# Antibody mutations at the surface of a THUMP domain

The starting design is an antibody Fv modelled against the THUMP domain of a probable tRNA sulfurtransferase from Thermus thermophilus.

Target: PEAKARLQDTLGVERFARVHRTPPDLEALKAALEKALEGQAFGSFRITAKRSDKAFPLTSPEIERALGAFVKGKTGAPVRLKGAEREFVVRVLPGAALLEVER

Starting design: VH: QVQLVQSGAEVKKPGSSVKVSCKASGGTFSKSLMNWVRQAPGQGLEWMGGIIVIYGYTNYAQKFQGRVTITADKSTSTAYMELSSLRSEDTAVYYCARVPLDPKKHTAEMDVWGQGTTVTVSS VL: QSVLTQPPSASGTPGQRVTISCSGSSSDLSAATINWYQQLPGTAPKLLIYDNNKRPSGVPDRFSGSKSGTSASLAISGLQSEDEADYYCAALIYDVDGWVFGGGIKLTVL

The predicted pose of the binder on its target:
Amino acid sequence: PEAKARLQDTLGVERFARVHRTPPDLEALKAALEKALEGQAFGSFRITAKRSDKAFPLTSPEIERALGAFVKGKTGAPVRLKGAEREFVVRVLPGAALLEVER
Amino acid sequence: QVQLVQSGAEVKKPGSSVKVSCKASGGTFSKSLMNWVRQAPGQGLEWMGGIIVIYGYTNYAQKFQGRVTITADKSTSTAYMELSSLRSEDTAVYYCARVPLDPKKHTAEMDVWGQGTTVTVSS
Amino acid sequence: QSVLTQPPSASGTPGQRVTISCSGSSSDLSAATINWYQQLPGTAPKLLIYDNNKRPSGVPDRFSGSKSGTSASLAISGLQSEDEADYYCAALIYDVDGWVFGGGIKLTVL
Repeated sequence: PEAKARLQDTLGVERFARVHRTPPDLEALKAALEKALEGQAFGSFRITAKRSDKAFPLTSPEIERALGAFVKGKTGAPVRLKGAEREFVVRVLPGAALLEVER
Repeated sequence: QVQLVQSGAEVKKPGSSVKVSCKASGGTFSKSLMNWVRQAPGQGLEWMGGIIVIYGYTNYAQKFQGRVTITADKSTSTAYMELSSLRSEDTAVYYCARVPLDPKKHTAEMDVWGQGTTVTVSS
Repeated sequence: QSVLTQPPSASGTPGQRVTISCSGSSSDLSAATINWYQQLPGTAPKLLIYDNNKRPSGVPDRFSGSKSGTSASLAISGLQSEDEADYYCAALIYDVDGWVFGGGIKLTVL
């Protein structure tokens, strides 16, 4: 259910991320996120949601708000919208969602 | 059973600082988010800040940014909150409260509270 | 103004069922889980309900919580004189640092 993928940042530098595929719904995303948080340590985070499926019932800010509140509850870490130690990227696609976690 | 025992009441003059301690027993201090919540007379509860003990990471309410410092000493299982530049409106009961960060216990709740420390700021 | 709003007071008589409310915006409440704290006169707050509707060990089952839409509720059945206290709802909101508390509601048992 999870795989490594190569990502390219804005400077063209290759990065590695663990990608979790889920059904496109909020509770499945929370479950995947709970798994991704196991053994993780960080002092701050943010959620970035990118939605290409307009049929999904939540907007990107609403996804960010829901998943962010969930991570705050699990970790106690504060949100930092600039300079966060950890970024969780959520992509909502037709038929699937991807949770990308940098290593 | 986890207990949090706080230092005693303080009377302070405006412009001074106060440092309140919160000693934990009966639990895993290092696996805690330790929070500080205050309550002015006749008023509600107000979150001030917290520390993720194992990492030393702090987060403060914007209202207190620059005046509050929260620390933890793992060797004594004690968290501290220091509030500087005291004003009369800082008169309140100051509570510490624990959120357990055990991975098996999904939680965001302050499940154990200290008894409170009354800080009175008067000229 | 608080993100979470509670009426300032409520009252009931012994044996009654009383419901205490906590309201907020749909976006904040739909995204958050609600905890409830009881504060008896002169004492520290005590966790009463967590994760919207779960009771910690030692809290009687006559206390129950629920969340729907823009509102969360704490219900107390079989009201007793020792339930006279202040009750606070609380939540973590993504873009607000730390815990947000409602203003508290003073419950009087007549």

Numbering runs sequentially along each chain. Antibody residues are marked heavy or light, and unmarked residues belong to the target. All structures and binding effects here come from computation rather than measurement.

CDR-L3 lies against the target helix spanning Glu62 to Thr75. The backbones of light Ile93, Tyr94 and Val96 hydrogen-bond to the target's Lys72, and light Tyr94 also packs broadly around Gly68. CDR-H3 meets the end of that helix, while CDR-H2 covers the loops around Gly43 and Pro78.

## Design 1: light T33F

Problem. Does light T33F bind less well than the starting design?

Solution. No, it is predicted to bind about as well. Light Thr33, in CDR-L1, has no lasting target contact, whereas phenylalanine reaches Phe70. That aromatic contact alone brings no clear benefit, so the start remains the working design.

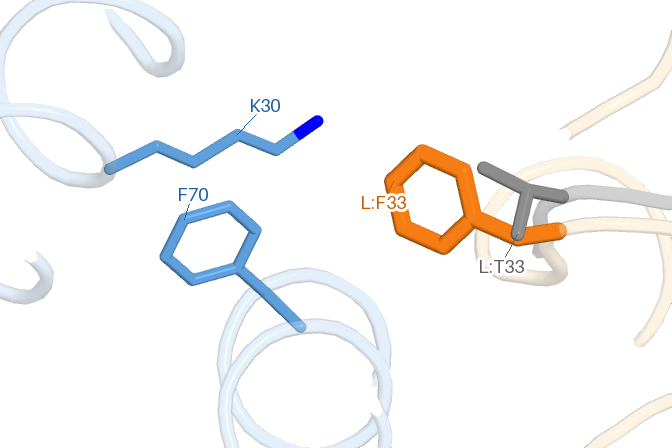
Light T33F beside target Lys30 and Phe70, with the old side chain gray, the new one orange and target residues blue. Throughout, dashed lines are the polar contacts of just the one model drawn; only those that persist from model to model count as bonds in the text.

## Design 2: light S27Y/V96N/D97S

Problem. Light S27Y/V96N/D97S: good idea or bad idea for binding?

Solution. Bad idea; predicted binding drops. Light Ser27 in CDR-L1 grazes Arg65, while in CDR-L3 light Val96 bonds to Lys72 through its backbone and light Asp97 brushes it. The variant cannot be placed reliably. Removing a negative charge near lysine may hurt, but no mutation is isolated. None is kept.

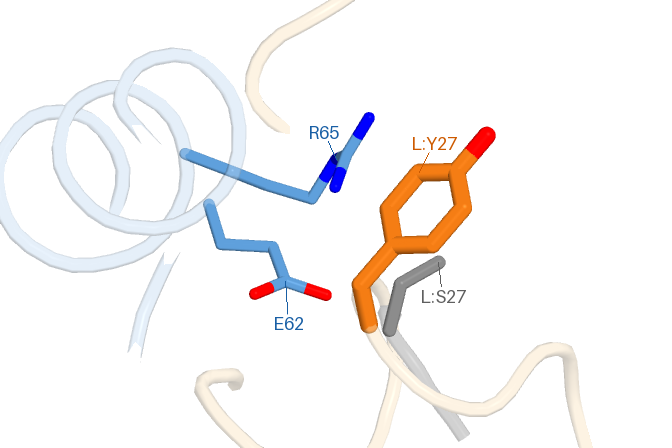
Light S27Y, overlaid on the earlier pose, with target Glu62 and Arg65.

## Design 3: heavy Y57R/N59D and light L92F

Problem. Would heavy Y57R/N59D with light L92F be a gain or a loss?

Solution. A large predicted loss. In CDR-H2, heavy Tyr57 rests on Phe42 and Gly43 and hydrogen-bonds to Glu85, while heavy Asn59 touches Pro78. Light Leu92 lies against Lys72. New charges and a bulkier ring could disturb both patches, though no dependable pose shows how. The working design stands.

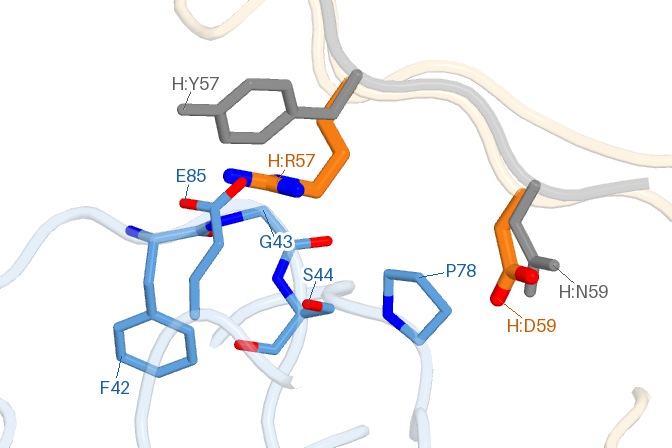
Heavy Y57R/N59D, overlaid on the earlier pose, with target Phe42, Gly43, Pro78 and Glu85.

## Design 4: heavy Y55K and light Y94P

Problem. Does heavy Y55K with light Y94P bind less well than the working design?

Solution. Yes, far less well in the prediction, and both are dropped. Heavy Tyr55 in CDR-H2 touches Ala41, and light Tyr94 spreads across Ile47, Glu64, Arg65, Gly68, Val79 and Leu81. The new pose is uncertain. Proline removes the aromatic ring and constrains the backbone, plausibly upsetting the Lys72 bond, but the lysine may contribute too.

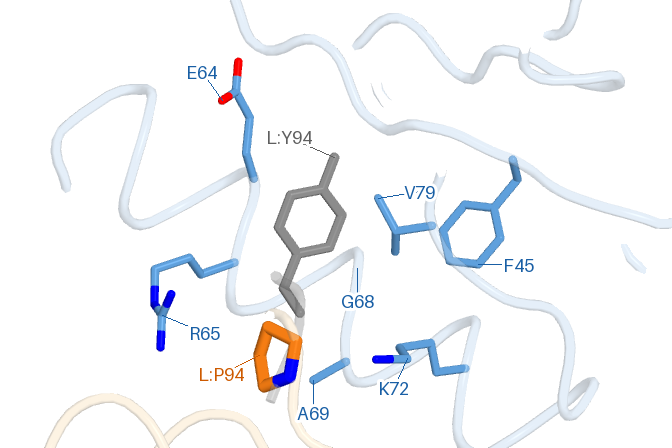
Light Y94P with target Glu64, Arg65, Gly68, Lys72 and Val79.

## Design 5: heavy L33Q and light A31V/T33F

Problem. Is heavy L33Q with light A31V/T33F a good or a bad idea?

Solution. A good one; predicted affinity rises, and this becomes the working design. Heavy Leu33 in CDR-H1 only skims Gly76, whereas glutamine hydrogen-bonds to the backbones of Thr75 and Gly76. An amide suits a helix end, where backbone groups often lack partners. In CDR-L1, light Val31 keeps alanine's contact with Ala66 and trades Arg65 for Ala69, while light Phe33 gains Phe70, Gly73 and Lys74. The pose also shifts, so credit belongs to the set.

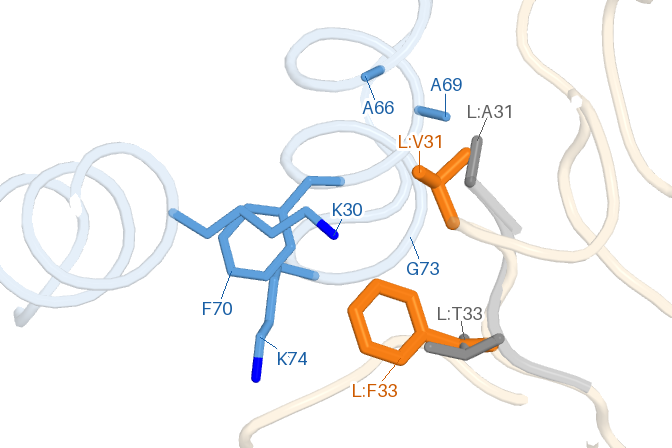
Light A31V/T33F, with the old binder overlaid on the new pose, near target Ala66, Ala69, Phe70, Gly73 and Lys74.

## Design 6: light F33W

Problem. Would light F33W be a gain or a loss for binding?

Solution. A large computed loss. Light Phe33 fits against Phe70, Gly73 and Lys74, while tryptophan yields no trustworthy pose. Its double ring is probably too large for this stretch of helix. Phenylalanine stays.

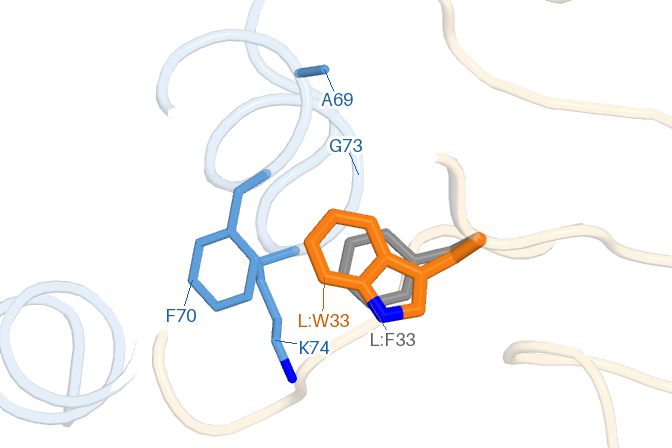
Light F33W, overlaid on the earlier pose, with target Ala69, Phe70, Gly73 and Lys74.

## Design 7: light L92D

Problem. Does light L92D weaken binding relative to the working design?

Solution. Yes, predicted binding is far weaker. Aspartate near Lys72 might suggest a salt bridge, but the variant finds no convincing placement. Light Leu92 probably supplies nonpolar packing against the lysine, and burying a charge there would be costly. Leucine stays.

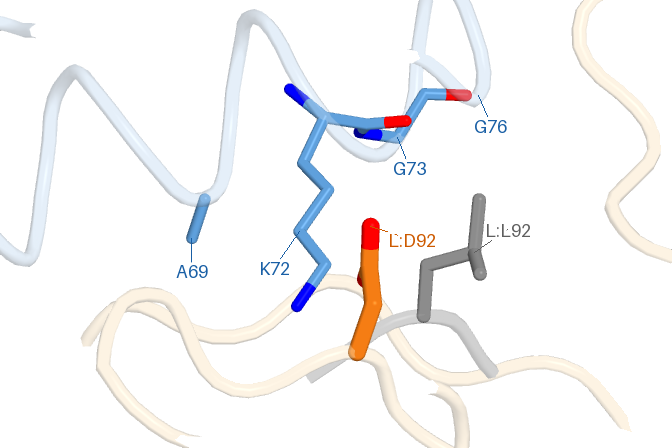
Light L92D with target Ala69, Lys72, Gly73 and Gly76.

## Design 8: heavy Q33E/Y57T

Problem. Heavy Q33E/Y57T: good idea or bad?

Solution. Bad; modelled binding falls sharply, and the pair is set aside. Heavy Gln33 bonds to the target backbone, and heavy Tyr57 now touches Pro78 and bonds to Arg80. The new contacts are unresolved. Charged glutamate cannot donate hydrogen bonds as glutamine does, a possible cause, but this design cannot separate the mutations.

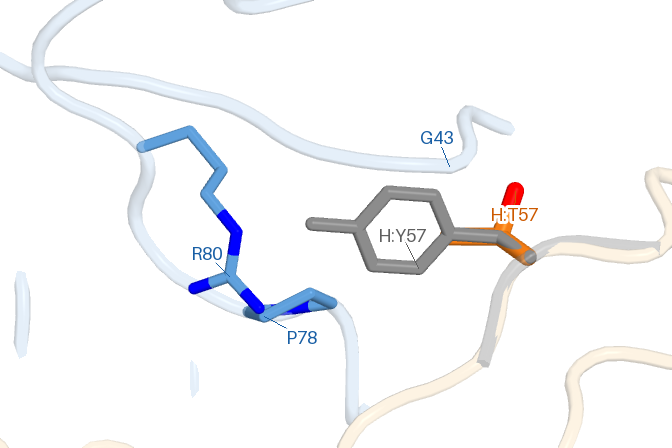
Heavy Y57T, overlaid on the earlier pose, with target Gly43, Pro78 and Arg80.

## Design 9: light L92I/Y94R

Problem. Is light L92I/Y94R a gain or a loss?

Solution. A large predicted loss, so neither is kept. Light Leu92 meets Lys72, and light Tyr94 covers Glu64, Arg65, Gly68 and Val79. Without a reliable new pose, the reasons are tentative: arginine puts positive charge near Arg65 and Lys72, and isoleucine branches differently from leucine.

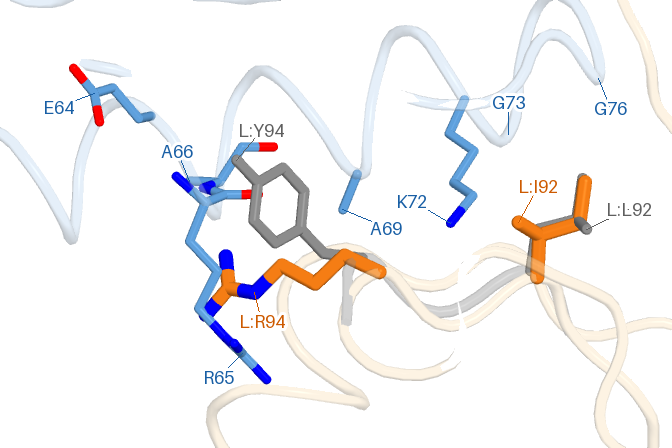
Light L92I/Y94R, overlaid on the earlier pose, with target Glu64, Arg65, Ala69 and Lys72.

## Design 10: heavy Q33D/T107H

Problem. Does heavy Q33D/T107H bind less well than the working design?

Solution. Yes, it is expected to bind far less well and is discarded. Aspartate lacks the reach and hydrogen-bond donor of heavy Gln33, and histidine adds bulk where heavy Thr107 in CDR-H3 grazes Gly73 and Lys74. No clear pose emerges. Both acidic replacements of heavy Gln33 accompany large losses, though neither appears alone.

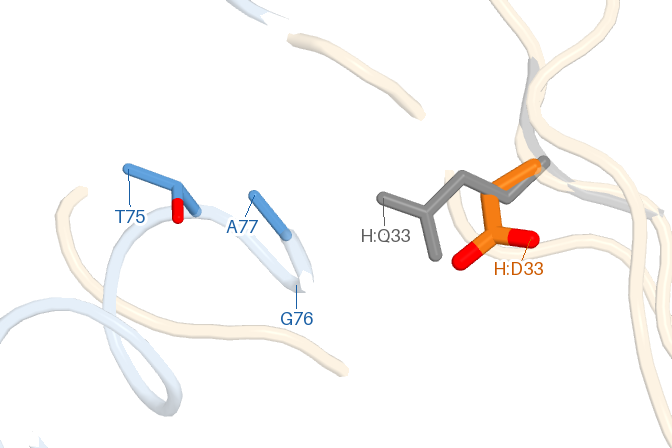
Heavy Q33D, overlaid on the earlier pose, with target Thr75, Gly76 and Ala77.

## Design 11: heavy Y55F and light D28W

Problem. Heavy Y55F with light D28W: good idea or bad idea?

Solution. Good idea; computed affinity rises, and both carry forward. Heavy Phe55 gives up tyrosine's hydrogen bond to the Ala41 backbone but extends its packing from Ala41 and Phe42 to Gly43. In CDR-L1, light Trp28 loses aspartate's salt bridge to Arg65 and finds no stable partner. Elsewhere, heavy Pro103 and heavy His106 gain packing, while light Val31 and light Asp95 lose contacts. Better heavy-chain packing may outweigh these losses, but neither mutation can claim the gain alone.

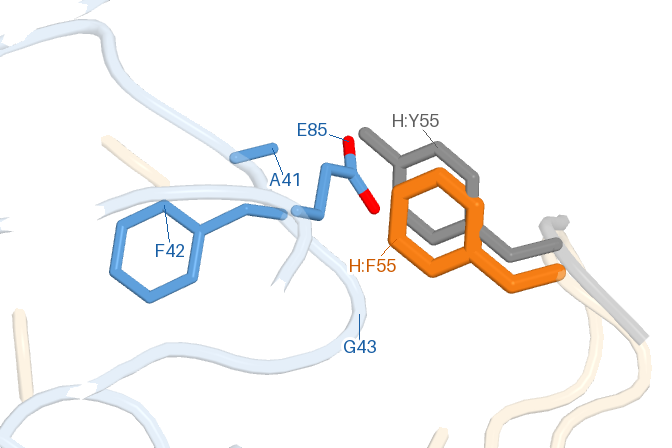
Heavy Y55F with target Ala41, Phe42, Gly43 and Glu85.

## Design 12: heavy H106Q

Problem. Would heavy H106Q be a gain or a loss?

Solution. Neither; predicted binding holds about steady. Heavy His106 in CDR-H3 bonds to the Leu37 backbone, while glutamine bonds to that of Glu34. Both lie against Lys74, so one polar contact seems to substitute for another. Histidine stays.

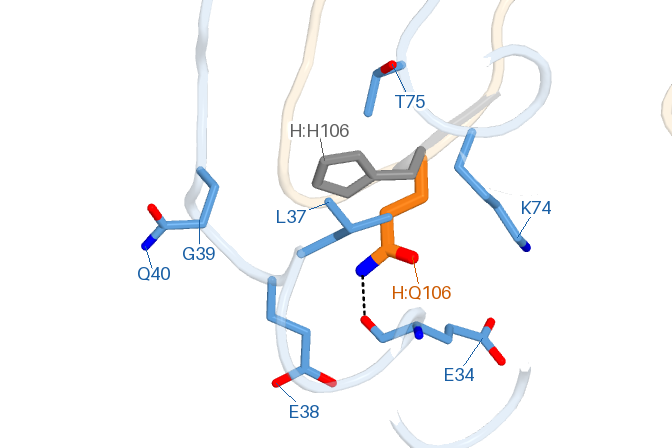
Heavy H106Q with target Glu34, Leu37, Gln40 and Lys74.

## Design 13: heavy Y57T

Problem. Does heavy Y57T alone bind less well than the working design?

Solution. No, it is predicted to bind better and is adopted. By now heavy Tyr57 only brushes Gly43, whereas the smaller threonine settles against Gly43 and Pro78. Heavy Ile52 also regains Ala77, suggesting a closer fit. This points toward heavy Q33E as the trouble in design 8, although the background has since changed.

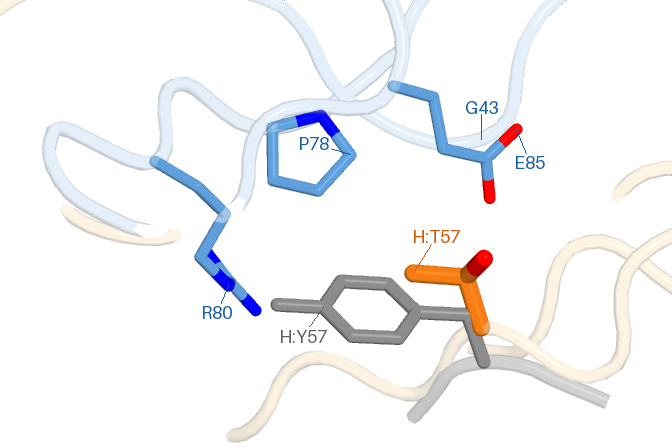
Heavy Y57T with target Gly43, Pro78, Arg80 and Glu85.

## Design 14: light L29I

Problem. Light L29I: good or bad for binding?

Solution. Neither, really; modelled binding is about the same. Light Leu29 in CDR-L1 touches Leu58 and Glu62, and isoleucine keeps both while adding Ala66. Either hydrophobic shape apparently fits, and leucine stays.

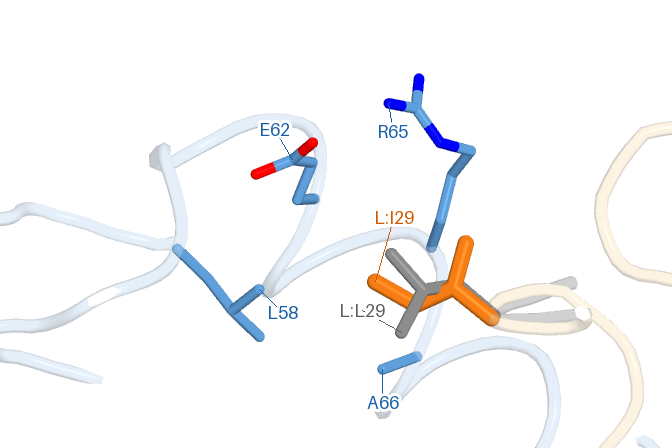
Light L29I with target Leu58, Glu62, Arg65 and Ala66.

## Design 15: heavy E109K

Problem. Would heavy E109K be a gain or a loss for binding?

Solution. A predicted gain, and it is kept. Neither side chain at this CDR-H3 position holds a target contact, so direct contacts do not explain it. The loop may settle differently: heavy Ala108 gains a backbone hydrogen bond with Lys74, and heavy Pro103 reaches Gln40. Light Leu92 also adds Gly73.

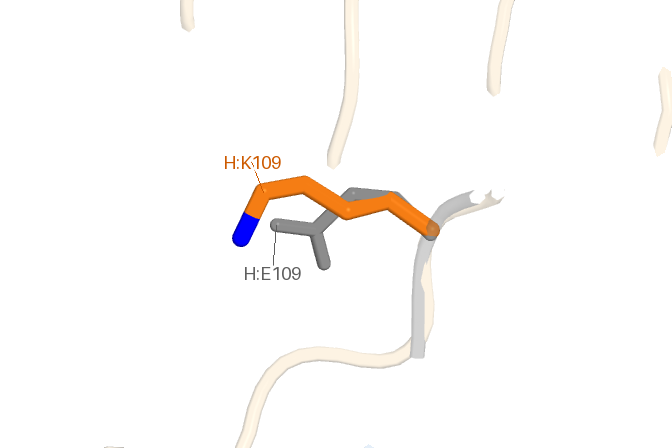
Heavy E109K, with no target residue near enough to draw.

## The final design and what the target favors

Design 15 is the best overall and is predicted to bind far better than the start, with a confidently modelled interface. It carries heavy L33Q/Y55F/Y57T/E109K and light D28W/A31V/T33F.

Final design: VH: QVQLVQSGAEVKKPGSSVKVSCKASGGTFSKSQMNWVRQAPGQGLEWMGGIIVIFGTTNYAQKFQGRVTITADKSTSTAYMELSSLRSEDTAVYYCARVPLDPKKHTAKMDVWGQGTTVTVSS VL: QSVLTQPPSASGTPGQRVTISCSGSSSWLSVAFINWYQQLPGTAPKLLIYDNNKRPSGVPDRFSGSKSGTSASLAISGLQSEDEADYYCAALIYDVDGWVFGGGIKLTVL

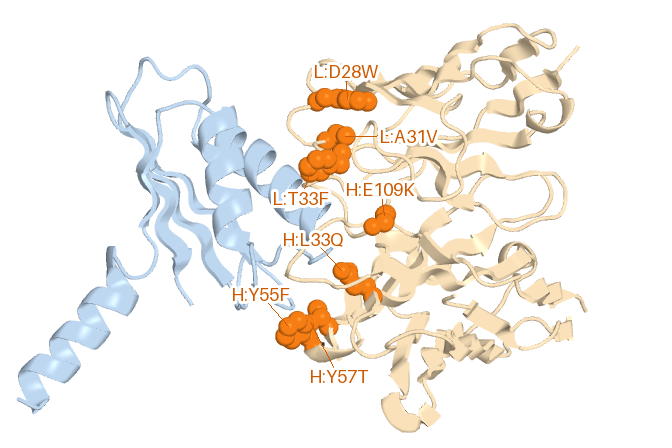
The final complex, with the target pale blue, the binder pale orange and side chains that differ from the start as orange spheres.

Along the target helix, the predictions favor a CDR-L3 whose backbone holds Lys72, supported by nonpolar light Leu92 and aromatic light Tyr94. Light Phe33 covers Phe70, Gly73 and Lys74, while light Asp51 and light Asp95 pair with Lys74 and Arg65 respectively.

At the helix end and neighboring loops, they favor a neutral amide at heavy 33, a nonpolar ring at heavy 55 and compact threonine at heavy 57, though only the last is tested alone. CDR-H3 bonds to the target backbone, apparently helped indirectly by lysine at heavy 109. Heavy 106 accepts histidine or glutamine, and light 29 accepts leucine or isoleucine.

The predictions argue most directly against tryptophan at light 33 and aspartate at light 92. On the weaker evidence of combined mutations, they also disfavor acids at heavy 33 and proline or arginine in place of light Tyr94.